Biochemist: The target is a carboxypeptidase regulatory-like domain-containing protein from an Acidobacteriota bacterium, and the binder is a 65-residue minibinder.

Target: MWNRRRLLACLLLGSSSLWAKKKKKKAAKDENLGLLTGTVFQSSGFSLPGAKVTATAEDDPKVKFETISDGRGEFSFRAPAGAEPGSARRYKVRAEAKGFQPGEKSADVYLAQRTNMNLLLSPEKAQ

Starting binder: QQTEKDEEARRMALELQRNMGSPEFESLYKRYKKEVDKGNFDDDTRIIIRNHKKEYEERKAELQQ

How do they fit together?

Structural biologist: Every structure and outcome here is computed, and none is measured in an assay. The binder's first helix lies along target strand residues R114 to N118, T39, F41 and E74, reaching the loop at F46 and S47. Its third helix covers target L120 and the loop from S43 to F46, with a salt bridge to K105. Each variant is compared with the parent, the best design so far.

Biochemist: What does I47->T do?

Structural biologist: The calculation disfavors it. Binder I47, in the third helix, rests against target L120. Threonine is shorter and more polar, so it probably covers that leucine poorly, though the variant has no reliable pose to inspect.

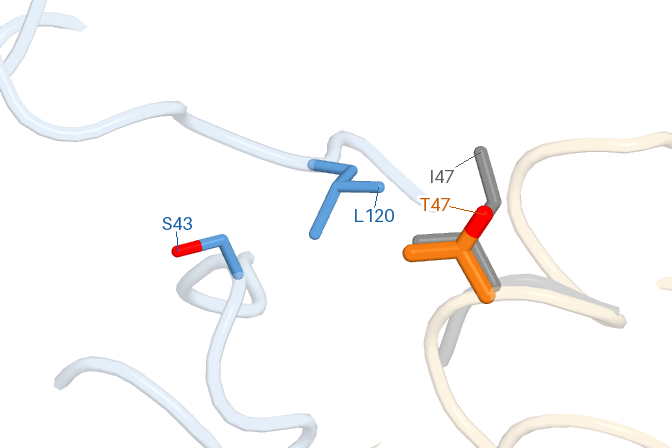
I47->T near target S43 and L120, with the old side chain gray, the new one orange and target residues blue. In every panel, a dashed line is a polar contact in that particular model; some don't hold up in repeat predictions, and the text doesn't count them.

Biochemist: And R59->Q, further along that helix?

Structural biologist: The modelled interaction gets weaker. Binder R59 only grazes target F46, and the variant cannot be placed with confidence, so the contacts leave this unexplained.

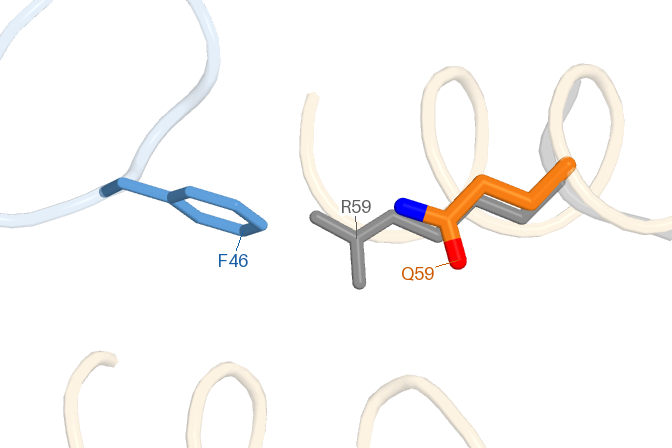
R59->Q beside target F46.

Biochemist: What about R10->D, in the first helix?

Structural biologist: It is heavily disfavored by the calculation. Binder R10 lies on target T39 and F41 and forms a salt bridge with E74. No dependable pose emerges, but a short acid would presumably lose that packing and repel E74.

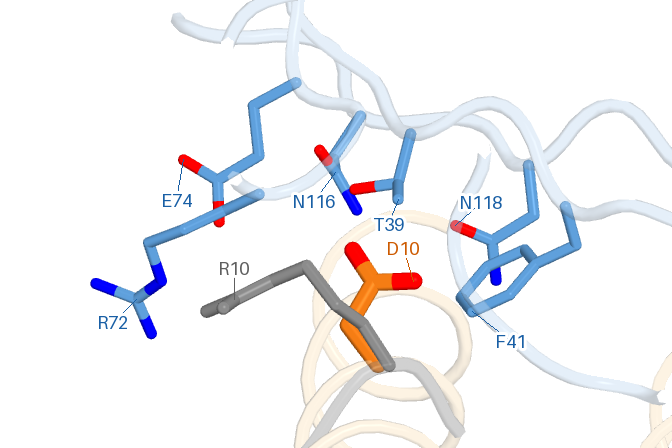
R10->D, laid onto the parent's pose, near target T39, F41 and E74.

Biochemist: And R10->K?

Structural biologist: The modelled interaction gets stronger, and K10 joins the parent. Lysine keeps the salt bridge to target E74 and the packing on F41, although it sits near the like charge of R72. With the aspartate result, this suggests the site needs a long, positive side chain. Why lysine beats arginine is unclear from the contacts.

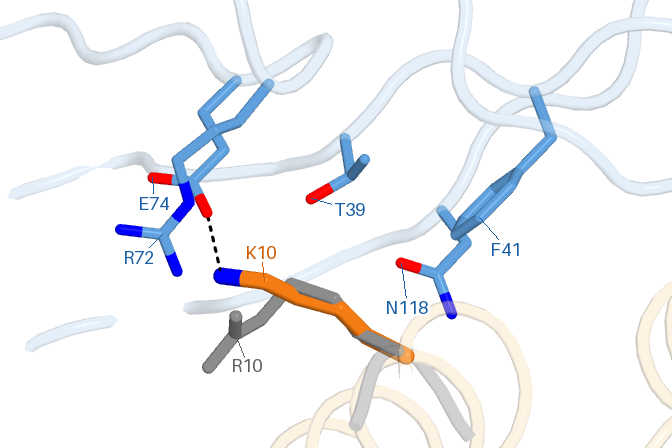
R10->K among target T39, F41, R72 and E74.

Biochemist: How does E7->F fare?

Structural biologist: The calculation disfavors it. Binder E7, in the first helix, pairs with target R114 and leans on N116. Phenylalanine hardly reaches either, and losing the charge pair is the likely cost.

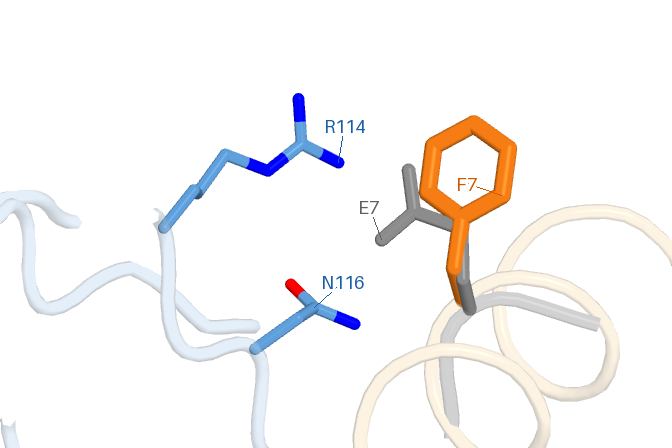
E7->F beside target R114 and N116.

Biochemist: What happens with H52->L?

Structural biologist: The modelled interaction becomes much stronger, so L52 is carried forward. In the third helix, histidine lay against target G45 and F46 and hydrogen-bonded to the G45 backbone. Leucine gives up that bond but keeps the packing, and in this model its backbone bonds to that of target S44. A nonpolar side chain plausibly suits the glycine and aromatic ring better.

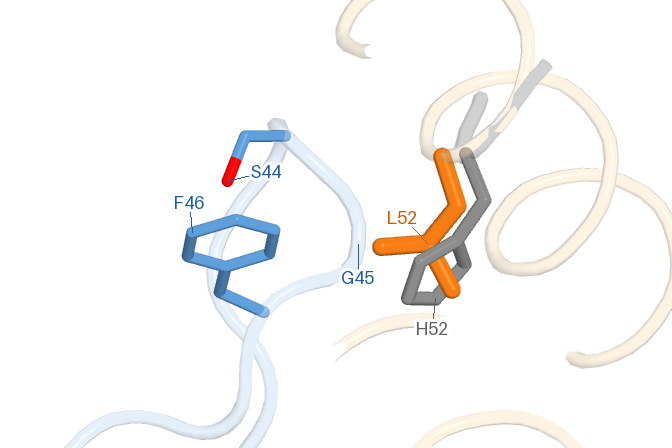
H52->L at target S44, G45 and F46.

Biochemist: And L14->K?

Structural biologist: The calculation is essentially indifferent, so leucine stays. From the first helix, L14 just brushes target S47, R72 and E74. Lysine adds a salt bridge to E74 and a hydrogen bond to the R72 backbone, but it approaches R72's positive charge, and binder K10 stops packing on E74. The gains and costs may cancel.

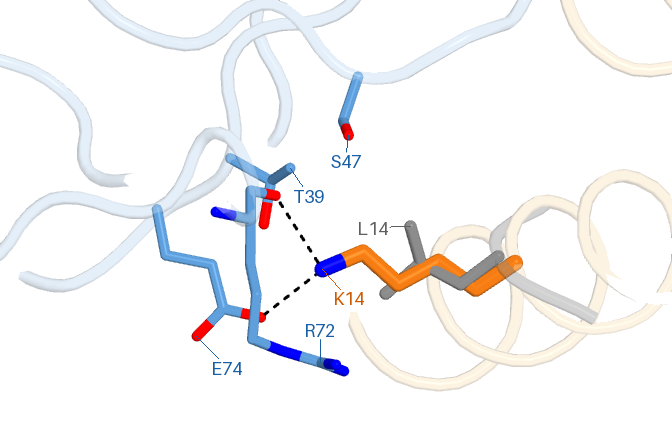
L14->K near target S47, R72 and E74.

Biochemist: What does A9->T give?

Structural biologist: A much weaker modelled interaction. Both residues make only glancing contact with target N118, so the contacts don't account for it. Threonine's branched side chain is less suited to a helix than alanine's, and might unsettle the first helix.

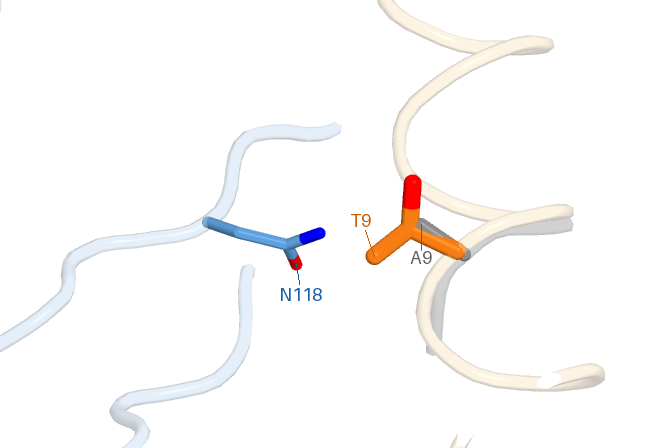
A9->T beside target N118.

Biochemist: How about D6->N?

Structural biologist: That change is favored by the calculation and enters the parent. Binder D6, in the first helix, lay on target M117 and N118, bonding to the N118 backbone. Asparagine keeps its own backbone bond to N118, but packs on N116 and M117 and bonds to the N116 backbone. Its amide can donate a hydrogen bond, which a charged aspartate side chain cannot, and that may suit this strand better.

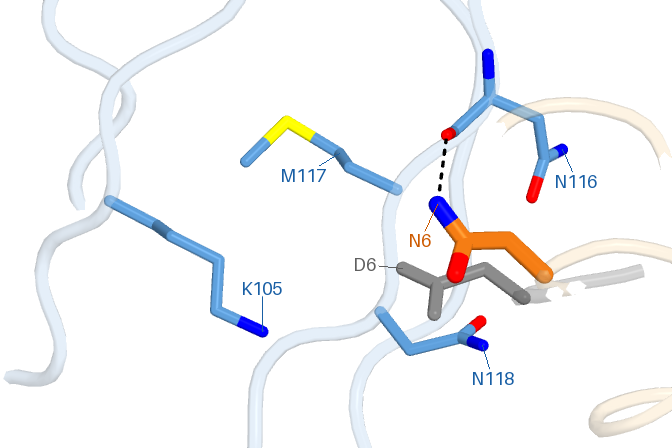
D6->N along target N116, M117 and N118.

Biochemist: And I47->K?

Structural biologist: The modelled interaction is about unchanged, and isoleucine stays. Lysine still lies against target L120, though binder D44 loses its packing there. Its long carbon chain can perhaps stand in for isoleucine where threonine is too short.

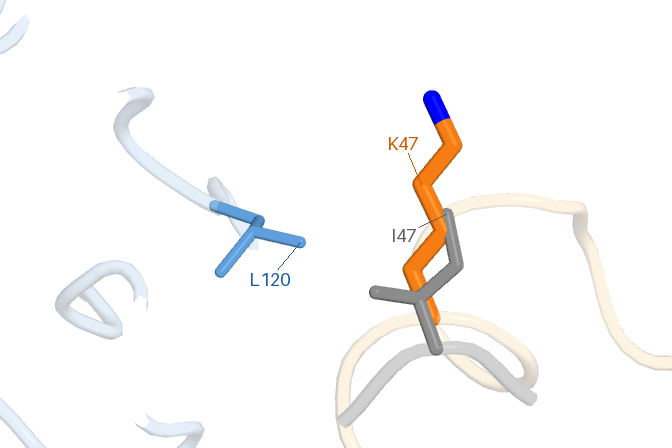
I47->K against target L120.

Biochemist: What about E7->P?

Structural biologist: The calculation strongly disfavors it, and gives no trustworthy pose. Like phenylalanine, proline cannot pair with target R114. It also lacks the backbone hydrogen a helix needs, which could explain the larger penalty.

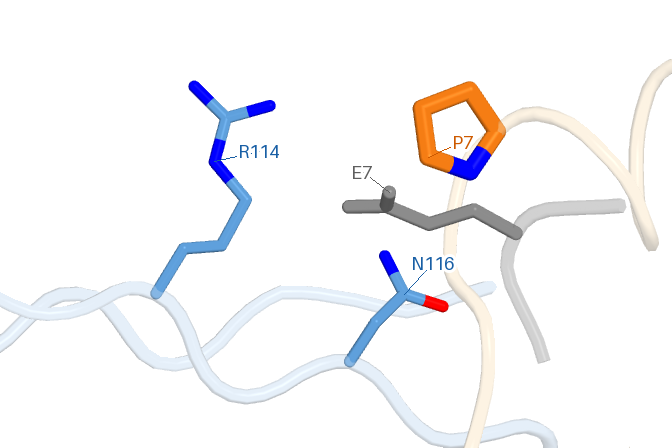
E7->P near target R114 and N116.

Biochemist: And Q1->R, at the binder's N terminus?

Structural biologist: It makes no real difference to the calculation, and the parent keeps glutamine. Q1 has no lasting contact, and arginine merely skims target Q113 and R114, so this position seems peripheral.

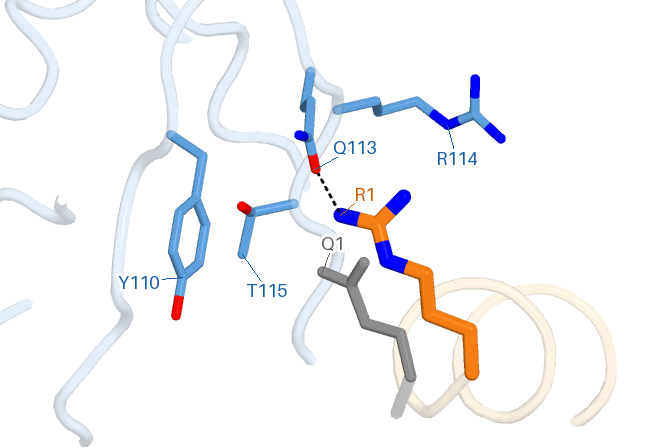
Q1->R near target Q113 and R114.

Biochemist: What comes of D44->F?

Structural biologist: The modelled interaction weakens sharply. Binder D44, in the third helix, forms a salt bridge with target K105. Phenylalanine packs on target F41, N118 and L120, but that bridge goes, as does the one from binder D42 to K105. Binder N6 also loses its packing on M117, and I47 on L120. The ring apparently disturbs more than it adds.

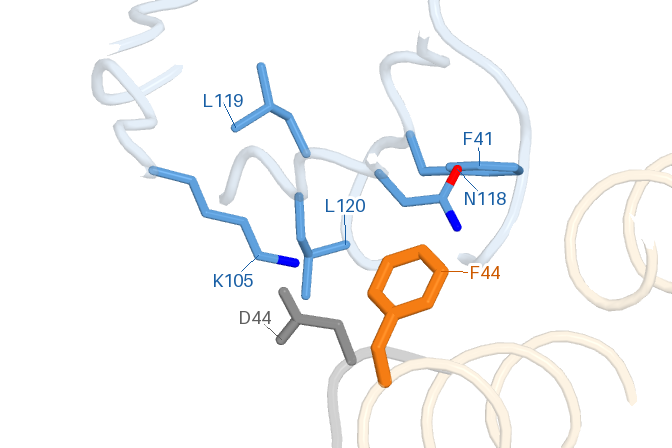
D44->F among target F41, K105, N118 and L120.

Biochemist: And Q17->K?

Structural biologist: It is strongly disfavored by the calculation. Binder Q17, in the first helix, lies on target F46 and hydrogen-bonds to both the backbone and side chain of S47. Lysine retains only the packing. An amide can both donate and accept hydrogen bonds, whereas lysine only donates, which probably matters here.

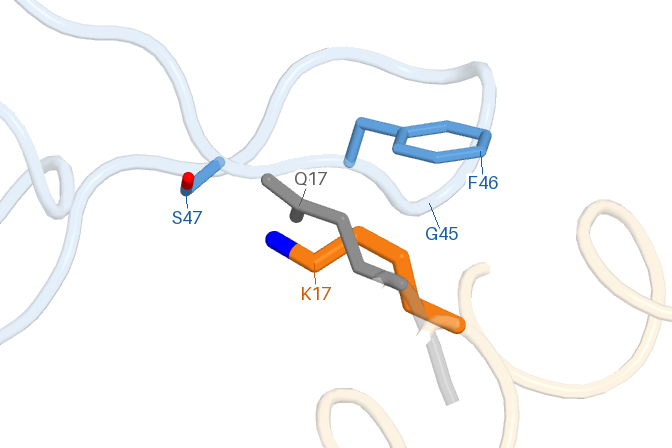
Q17->K beside target F46 and S47.

Biochemist: What does T3->Y do?

Structural biologist: The modelled interaction gets far weaker. At the start of the first helix, both residues pack on target T115 and N116, but tyrosine loses threonine's hydrogen bond to the N116 backbone. Binder E7 gains a bond to N116, evidently without compensating. The site seems to need a hydroxyl held close to the helix.

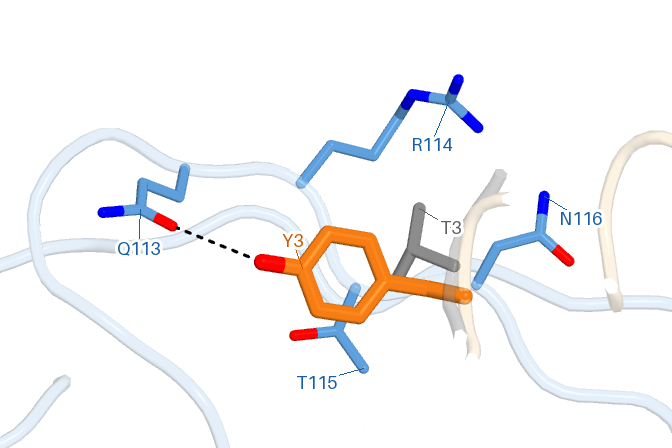
T3->Y beside target T115 and N116.

Biochemist: And L14->R?

Structural biologist: The calculation disfavors it by a wide margin. Where leucine made little contact, arginine, like lysine, pairs with target E74 and bonds to the R72 backbone near that residue's positive charge. But it also presses on R72, and binder Q17 loses a hydrogen bond to S47. That crowding may be why it fares badly where lysine was neutral.

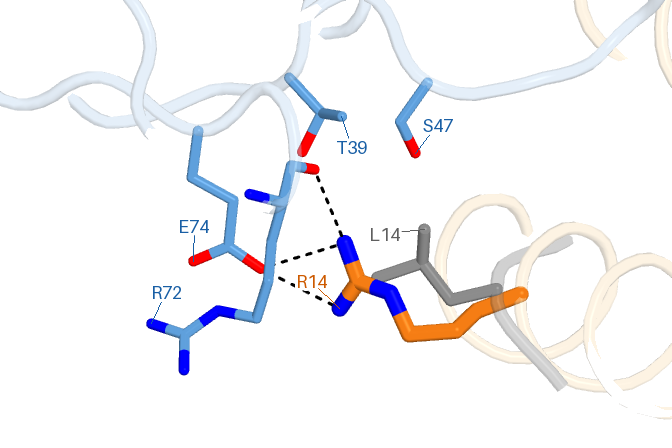
L14->R near target S47, R72 and E74.

Biochemist: Which design comes out best overall?

Structural biologist: The one carrying R10->K, H52->L and D6->N. Its modelled interaction is much stronger than the starting design's, and its interface is confidently predicted.

Final binder: QQTEKNEEAKRMALELQRNMGSPEFESLYKRYKKEVDKGNFDDDTRIIIRNLKKEYEERKAELQQ

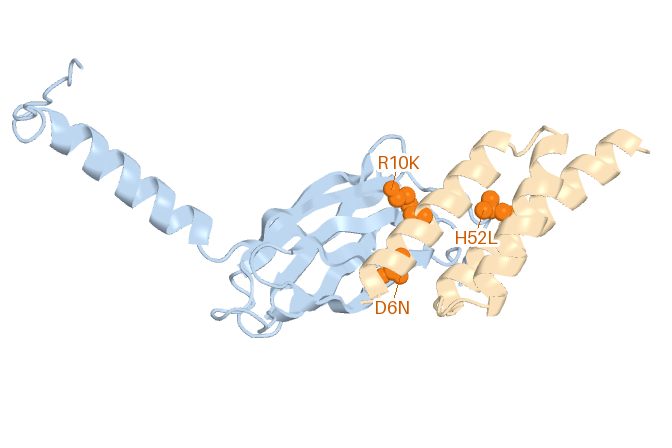
The whole final complex, with the target pale blue, the binder pale orange and the changed side chains as orange spheres.

Biochemist: So what does this target want from a binder?

Structural biologist: Along the target strand at N116, the predictions favor compact hydrogen-bonding side chains, binder T3 and N6. They favor matched charges: binder E7 for target R114, K10 for E74, and D42 and D44 for K105. At the target loop, they favor the amide of binder Q17 for S47 and nonpolar L52 against G45 and F46. Target L120 appears to need a sizeable carbon chain at binder position 47. Binder A13, M20 and I48 supply further packing on target F41 or F46, and N51 bonds to the S43 backbone, though none of these four is varied.

The predictions argue against aromatic rings at binder positions 3, 7 and 44, proline at 7, threonine at 9 or 47, an acid at 10, arginine at 14, lysine at 17 and glutamine at 59. New contacts bring no predicted gain here when they come at the expense of the existing salt bridges or the hydrogen bonds to target S47.